A nanobody against a putative pre-16S rRNA nuclease

The site on this putative pre-16S rRNA nuclease poses a problem of mixed chemistry. Helices and strands present small and large nonpolar side chains among charged and polar ones, so a binder has to cover the greasy patches while finding partners for the polar groups it buries. These results come from structure prediction, and neither the structures nor the outcomes have been tested by experiment.

The target sequence: MVWLGVDLGNARVGLALSDPELTFAHPAGNIHVAGDYFFAIDEVLNVIEDEHVDHVIVGLPLQMDGTEGKSAKKARRWAANLEKRLQAESEDSDSTEYQIPQVSLIDERLTTVSAHRQLFEAHKASNKHRPVVDQQSAVVILQTALDRTREQ

The starting nanobody: EVQLQASGGGLVQAGGSLRLSCAASGRNASKYGMAWFRQAPGKEREFVTAIDYIGLVTSYTDSVKGRFTISRDNAKNTVYLEMNSLKPEDTAVYYCATIKQLSLLLLAREEAYDYWGQGTQVTVSS

Co-folded model of the target and the binder:
């Protein structure tokens, strides 16, 4: 069982996946969208099924002062729609004990943490191309959530 | 079974602040989502805010946005509600509740929550 990180962008939706032990996040590609990331929902559902995801962490783009603008409200609607789609799939299941993957939102301001810096420093020494910004954002989103489980 | 103890209520003048606590105990209590509801005199219990088991997903009813902040300390199995700029209409008994898996679709439905605290009274005088 792994976790999925999602960075919602108007051009691309960035993805990250965890290891099964829920320790580290890694880049997992991008979904190209035509200006509206609601088009990515079907592909995200496929990733959830194929990778056996049990928790989805979606970035919440709050304004600098912590208030919710149009982008944050849209992200909330996207996450709720994903959950609704997951519920619809579970109702088609023969199992009465199926529990859909949890869908959670994370304040992206909380995701500027040292985990991203640590990944940056590791890649700096190798002179390798770094992941594109969207995938880096998804990794930071997911890593922040993983780190919070370790605080327990 | 999860047991919940809400505390921190009291009497405060309008514009003041209070911090409510909801301490959870029991098997796997740290793995539950938590929400605050409130019930004003003569009214139905209404959703205030919720937080998942890792401290993500804060949703607020519109009347409290910008004034209330939910947080949690999983080391203490405690969820907090920081209430600022309090108004007389915030007067209510505040209840905390838990659910095994927090649902974005069912946040405000009290029927979705498994365990409830006994509540703490908040009174805001004008």
């Amino acid at each position: 069982m792994v976790w999925l990180g999602v960075d919602l962008g108007n051009a691309r939706v960035g993805l990250a996946l965890s290891d099964p032990e829920l320790t580290f996040a890694h880049p997992a590609g991008n979904i190209h969208v035509a200006g509206d990331y609601f088009f990515a929902i079907d592909e995200v559902l496929n990733v959830i099924e194929d990778e056996h995801v049990d928790h989805v962490i979606v970035g919440l783009p709050l304004q600098m002062d912590g208030t919710e603008g149009k982008s944050a409200k849209k992200a909330r609607r996207w996450a709720a729609n994903l959950e609704k789609r997951l519920q619809a799939e579970s109702e088609d299941s023969d199992s009465t004990e199926y529990q859909i993957p949890q869908v959670s939102l994370i304040d992206e301001r909380l995701t500027t943490v040292s985990a991203h810096r640590q990944l940056f420093e590791a890649h700096k020494a190798s002179n390798k191309h770094r992941p594109v910004v969207d995938q880096q954002s998804a990794v930071v989103i997911l890593q922040t959530a993983l780190d919070r489980t370790r605080e327990q | 079974e999860v047991q919940l103890q809400a505390s921190g209520g009291g009497l405060v003048q309008a514009g003041g602040s209070l911090r409510l606590s909801c301490a959870a105990s029991g098997r796997n209590a740290s793995k539950y989502g938590m929400a605050w509801f409130r019930q004003a005199p003569g009214k139905e219990r209404e959703f205030v805010t919720a937080i998942d088991y890792i401290g993500l997903v804060t949703s607020y009813t519109d009347s409290v946005k910008g004034r209330f902040t939910i947080s949690r300390d999983n080391a203490k199995n405690t969820v907090y509600l920081e209430m600022n700029s309090l108004k007389p209409e915030d007067t209510a008994v505040y209840y905390c509740a838990t659910i095994k898996q927090l649902s974005l679709l069912l946040l405000a439905r009290e029927e979705a929550y498994d365990y409830w605290g006994q509540g703490t009274q908040v009174t805001v005088s004008s």

Residues are numbered sequentially along each chain, without an antibody numbering scheme. The nanobody's CDR2 lies against the target's strands and the helix bearing Arg148, while CDR3 reaches the helix bearing Glu83. Each mutant carries one nanobody replacement and is compared with the parent, the best design so far.

The first mutant is T58S, in CDR2, where Thr58 makes a backbone hydrogen bond to the target's Arg76. Predicted affinity increases, and this becomes the parent. Ser58 makes the same bond, so the contacts do not explain why losing a methyl group helps.

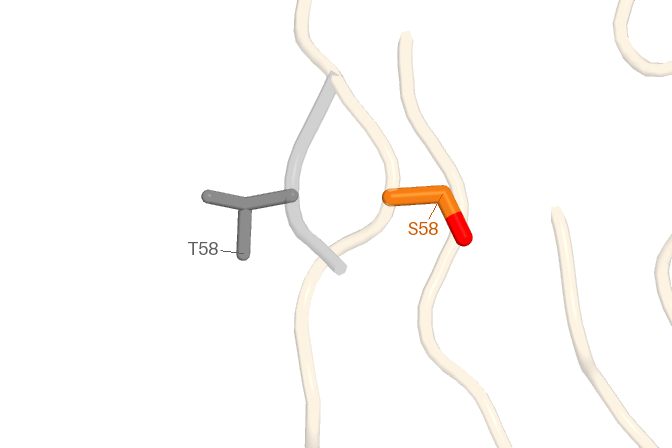
T58S, with no target residue near enough to draw; close-ups show the old side chain in gray, the new one in orange and target residues in blue. In every panel, a dashed line is a polar contact in that particular model; the text counts only contacts that most of the models share.

L104R changes CDR3, where Leu104 rests against the target's Ala79, Ala80 and Val103 and hydrogen-bonds through its backbone to Glu83. The result is a large predicted loss. The mutant cannot be placed on the target with confidence, plausibly because a long, charged side chain suits this nonpolar patch poorly.

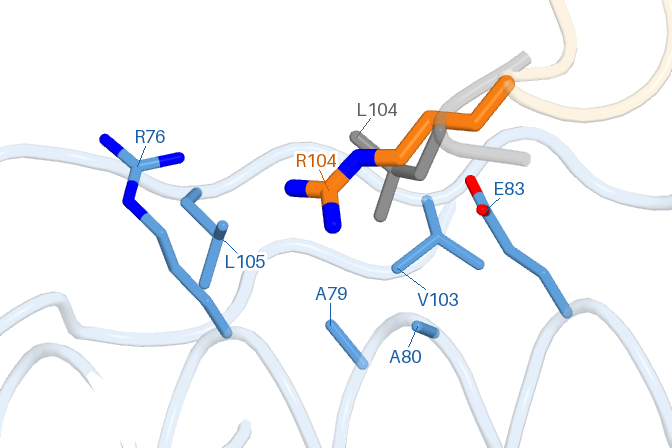
L104R beside the target's Ala79, Ala80, Glu83 and Val103.

L104W puts tryptophan in place of the same leucine, over the target's alanines and Val103. It scores far below the parent. Again no reliable binding mode emerges, which suggests that being hydrophobic is not enough and that the indole is too bulky.

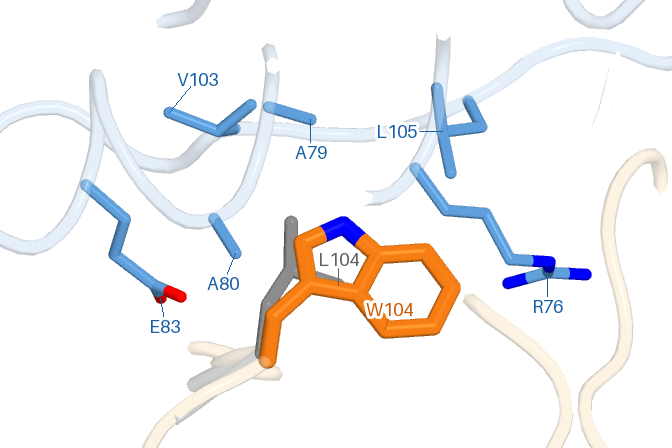
L104W with the target's Ala79, Ala80, Glu83 and Val103.

Next door, the nanobody's Ser103 hydrogen-bonds to the target's Glu83. S103Y is expected to reduce affinity sharply. The tyrosine lies against the target's Glu83 and Ile100 without that bond, and the pose shifts: the nanobody's Leu104 leaves Ala80 and Val103, and its Leu105 leaves Ala80. The ring apparently costs both a polar anchor and the seating of its neighbours.

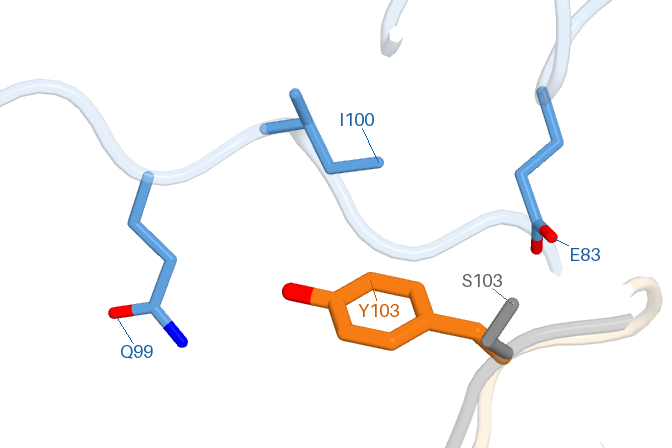
S103Y near the target's Glu83, Gln99 and Ile100.

Y53W alters CDR2, where Tyr53 touches the target's His55 and makes a backbone hydrogen bond to Gln152. Predicted affinity is essentially unchanged, and the parent stays. Trp53 meets the target's Trp3 and Thr149 instead, perhaps an even exchange.

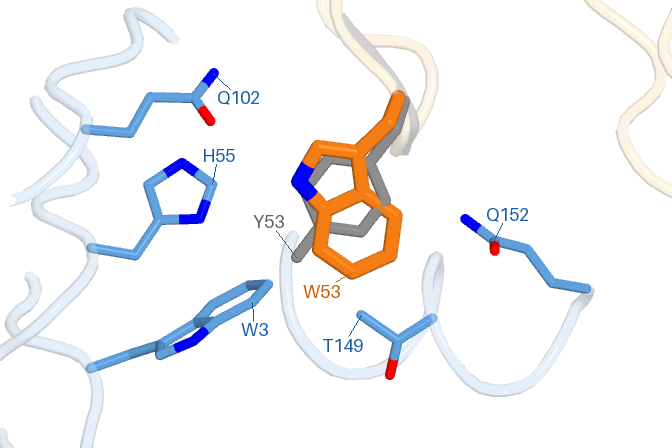
Y53W among the target's Trp3, His55, Thr149 and Gln152.

Y53F removes only the hydroxyl from that tyrosine, with its contacts to the target's His55 and Gln152. This mutant scores about level with the parent and is not kept. Phe53 touches the target's Trp3 and His55, while the Gln152 bond and the contact of the nanobody's Leu104 with Ala80 disappear. The position seems indifferent to which of these rings it carries.

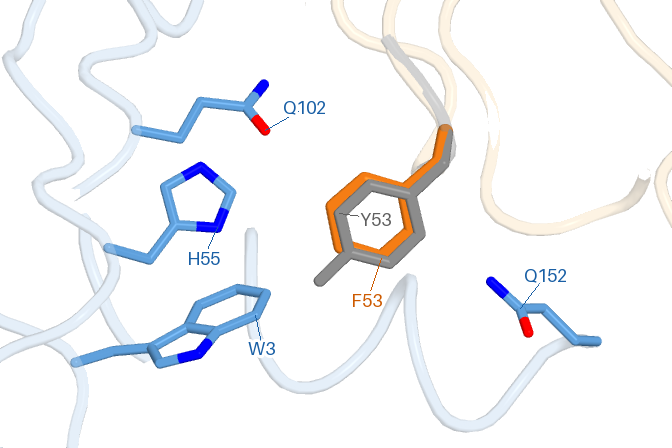
Y53F with the target's Trp3, His55 and Gln152.

L104F returns to the leucine on the target's Ala79, Ala80 and Val103, and is predicted to weaken binding greatly. Phe104 keeps those contacts and the backbone bond, and also presses on the target's Glu83 and Leu105, but the nanobody's own Leu105 loses Ala80. Touching more is evidently not fitting better, and the ring may crowd the patch.

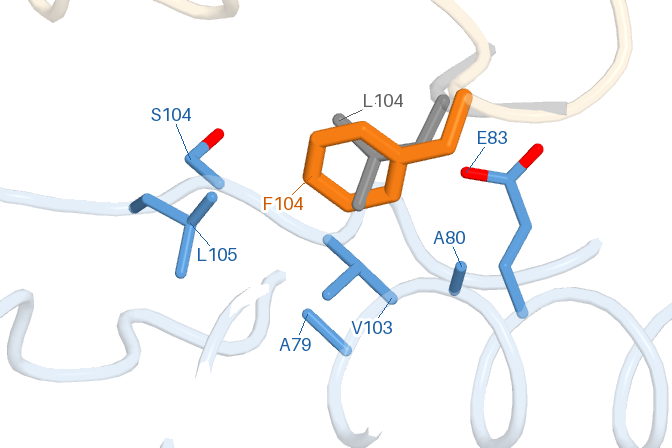
L104F against the target's Ala79, Ala80, Glu83, Val103 and Leu105.

S103N swaps the serine that bonds to the target's Glu83 for an amide. Predicted affinity decreases. Asn103 touches Glu83 without hydrogen-bonding to it, the nanobody's Leu104 trades Ala80 for Glu83, and its Leu105 stops packing against Glu83. Taken with the tyrosine, this suggests that only a short side chain presents its donor at the required distance.

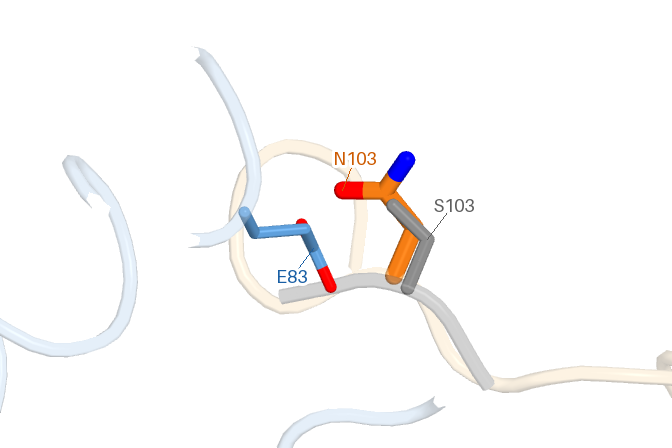
S103N beside the target's Glu83.

S58E replaces the serine whose backbone bonds to the target's Arg76, and it scores below the parent. Glu58 retains the bond and adds contact with the target's Ser104. Since serine also outranks threonine here, a small side chain may simply fit best, though the contacts show no clear cause.

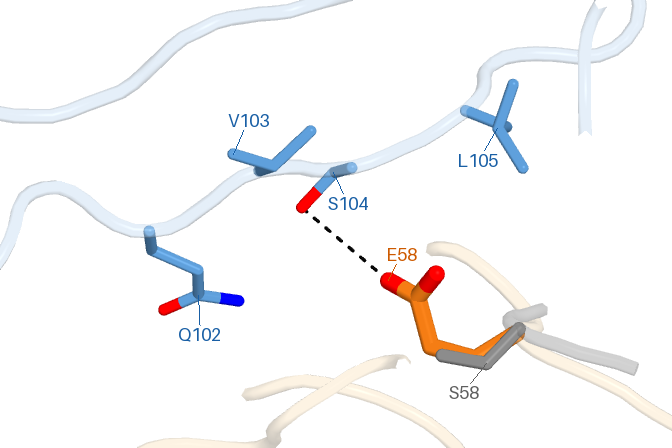
S58E near the target's Gln102, Val103, Ser104 and Leu105.

In CDR2, Leu56 sits against the target's Ile106 and Arg148. L56F gives a predicted loss. Phe56 keeps both partners and reaches the target's Ile57 and Ala145 as well, so the contacts offer no explanation; the rigid ring may be a poorer match in shape.

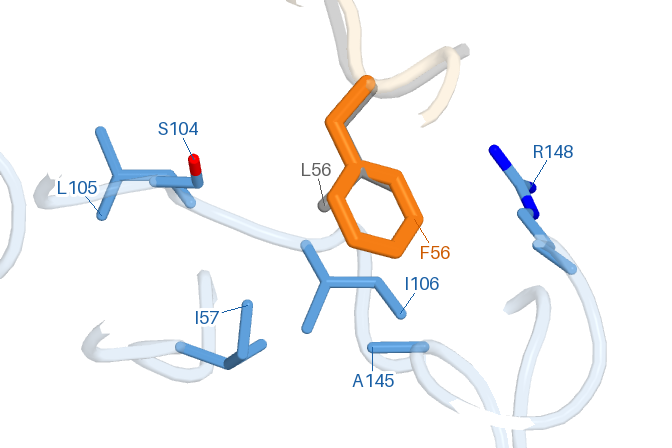
L56F among the target's Ile57, Ile106, Ala145 and Arg148.

D52N changes the CDR2 aspartate that hydrogen-bonds to the target's Ser104. It is predicted to strengthen binding and becomes the new parent, carrying Ser58 with it. Asn52 preserves the bond. A likely reason for the gain is that an amide has the same reach as the carboxylate but costs less to strip of water.

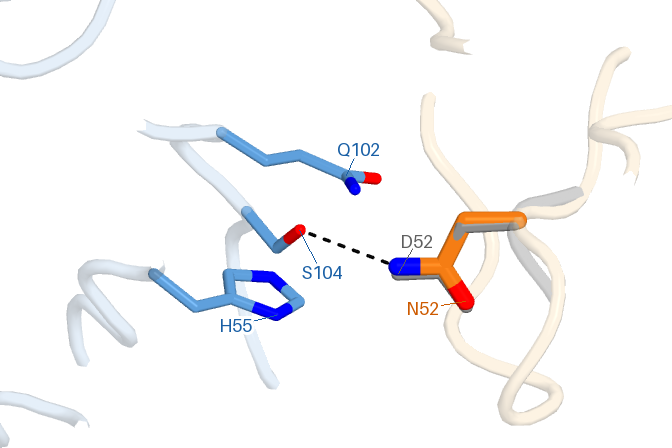
D52N with the target's His55, Gln102 and Ser104.

In this parent, the nanobody's Leu104 touches the target's Ala79 and Val103 and keeps its backbone bond to Glu83. L104M is expected to reduce affinity. Met104 holds these contacts and extends to the target's Glu83 and Leu105, while over in CDR2 Gly55 loses its backbone bond to Arg148. A flexible chain is probably easier to accommodate than a ring, yet lacks leucine's compact, branched fit.

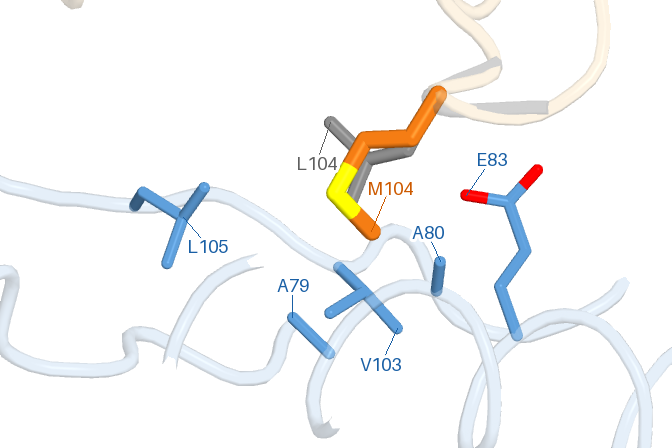
L104M beside the target's Ala79, Glu83, Val103 and Leu105.

I54M replaces the CDR2 isoleucine that leans on the target's Trp3. Predicted affinity decreases steeply. Met54 still touches Trp3, so the contacts do not account for the drop. Isoleucine's stiff, branched side chain may fill the space or hold the loop in a way that methionine cannot.

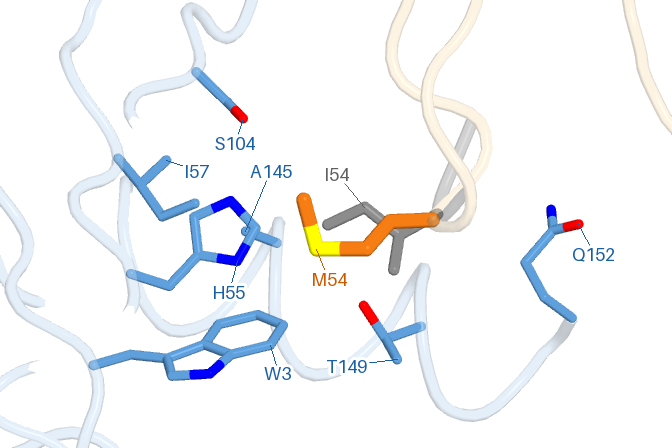
I54M among the target's Trp3, His55, Ile57, Ala145 and Thr149.

L106T changes a CDR3 leucine that has no persistent contact with the target. There is no appreciable predicted gain or loss, and the parent is retained. Thr106 also stays clear of the target, which probably explains the indifference, although the nanobody's Leu105 loses its backbone bond to Glu83.

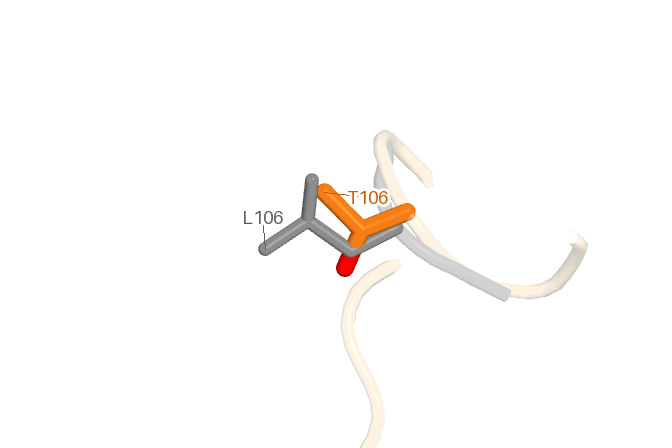
L106T, with no target residue close enough to be shown.

The nanobody's Leu105 lies along the target's Ala80, Glu83 and Lys84, with its backbone bonded to Glu83. L105I scores about the same as the parent and is not carried forward. Ile105 keeps only the Ala80 contact and the backbone bond, hinting that the packing against the two charged residues adds little.

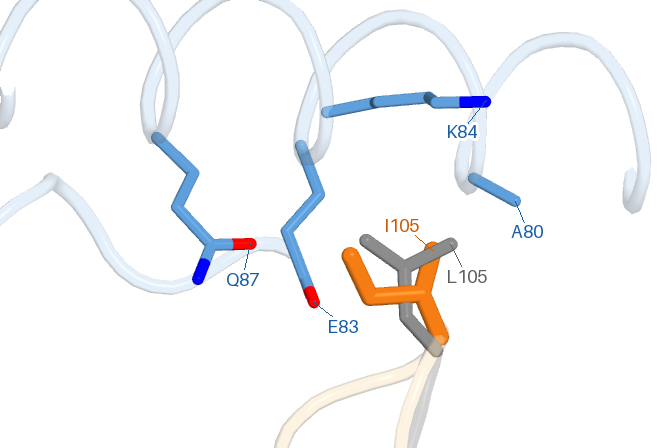
L105I alongside the target's Ala80, Glu83, Lys84 and Gln87.

N52Q lengthens the amide that bonds to the target's Ser104 by one methylene. A large predicted loss follows. Gln52 merely touches Ser104, bonding instead to the backbone of the target's Leu105, and the nanobody shifts. Its Ile54 picks up Ala145 and its Val57 picks up the target's Leu60 and Leu105, but its Tyr53, Gly55 and Leu56 lose His55, Arg148 and Ile106, respectively. The extra length appears to push CDR2 out of register.

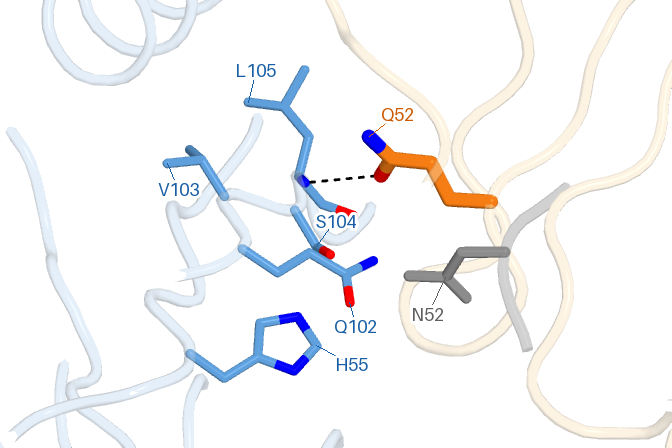
N52Q near the target's His55, Gln102, Ser104 and Leu105.

L104G removes the side chain that covers the target's Ala79 and Val103. This is predicted to weaken binding severely. No dependable placement is found, presumably because glycine leaves the patch bare and loosens the loop. Smaller is no answer here, any more than larger.

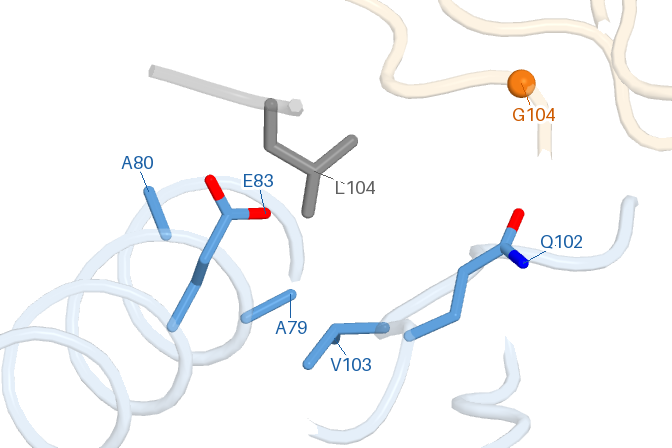
L104G laid onto the parent's pose, with the target's Ala79, Ala80, Glu83 and Val103.

G55Y adds a side chain in CDR2 where Gly55 makes a backbone hydrogen bond to the target's Arg148. The mutant scores far below the parent. Tyr55 only grazes the target's Arg148 and Gln152, the bond is gone, and the nanobody's Tyr53 comes off His55. Glycine may permit a backbone conformation or a close approach that tyrosine prevents.

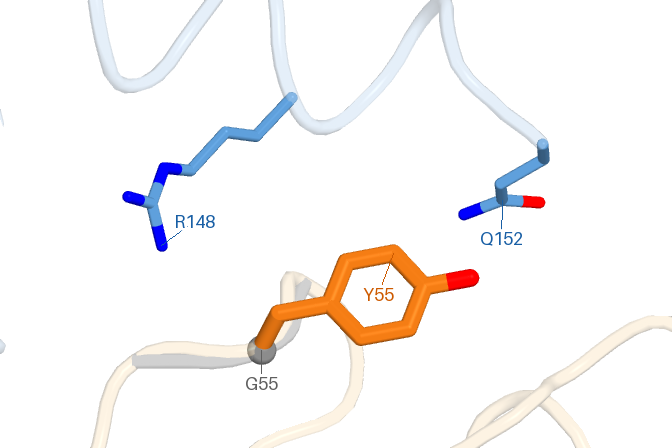
G55Y beside the target's Arg148 and Gln152.

The best design overall combines T58S and D52N. It scores far above the starting nanobody, and its interface is predicted with confidence.

Its sequence: EVQLQASGGGLVQAGGSLRLSCAASGRNASKYGMAWFRQAPGKEREFVTAINYIGLVSSYTDSVKGRFTISRDNAKNTVYLEMNSLKPEDTAVYYCATIKQLSLLLLAREEAYDYWGQGTQVTVSS

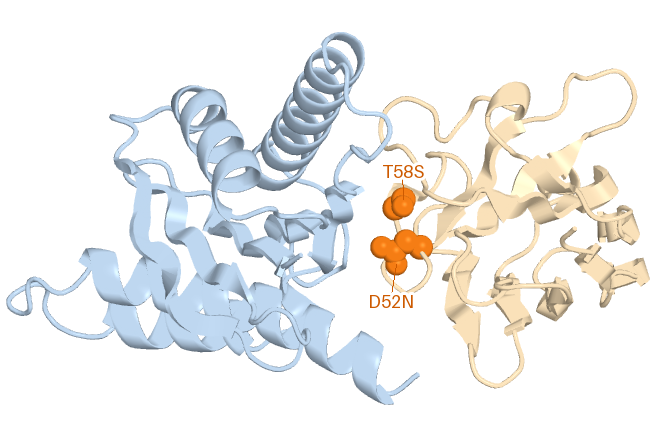
The whole final complex, with the target in pale blue, the nanobody in pale orange and the side chains that differ from the start as orange spheres.

The predictions favor a binder that matches this surface closely in size and shape. In CDR3 they call for a short hydroxyl at position 103 to bond with the target's Glu83, leucine at 104 over Ala79 and Val103, and leucine or isoleucine at 105 against Ala80. In CDR2 they prefer a short, neutral amide at 52 for the target's Ser104, isoleucine at 54 on Trp3, glycine at 55 bonding to Arg148, leucine at 56 on Ile106, and serine at 58, whose backbone meets Arg76. Position 53 accepts any of the aromatic rings tried, and 106 tolerates threonine. The nanobody's Lys65 forms a salt bridge with the target's Glu68, its Asn74 bonds to Gln152 and its Gln101 bonds to the backbone of Ile100, but their importance is untested.

The changes to avoid, by these predictions, are longer side chains at 52, 58 and 103, rings at 55, 56 and 104, methionine in place of the branched residues at 54 and 104, and a positive charge or a missing side chain at 104. Both predicted gains come from conservative replacements that keep an existing hydrogen bond while shedding a methyl group or a charge.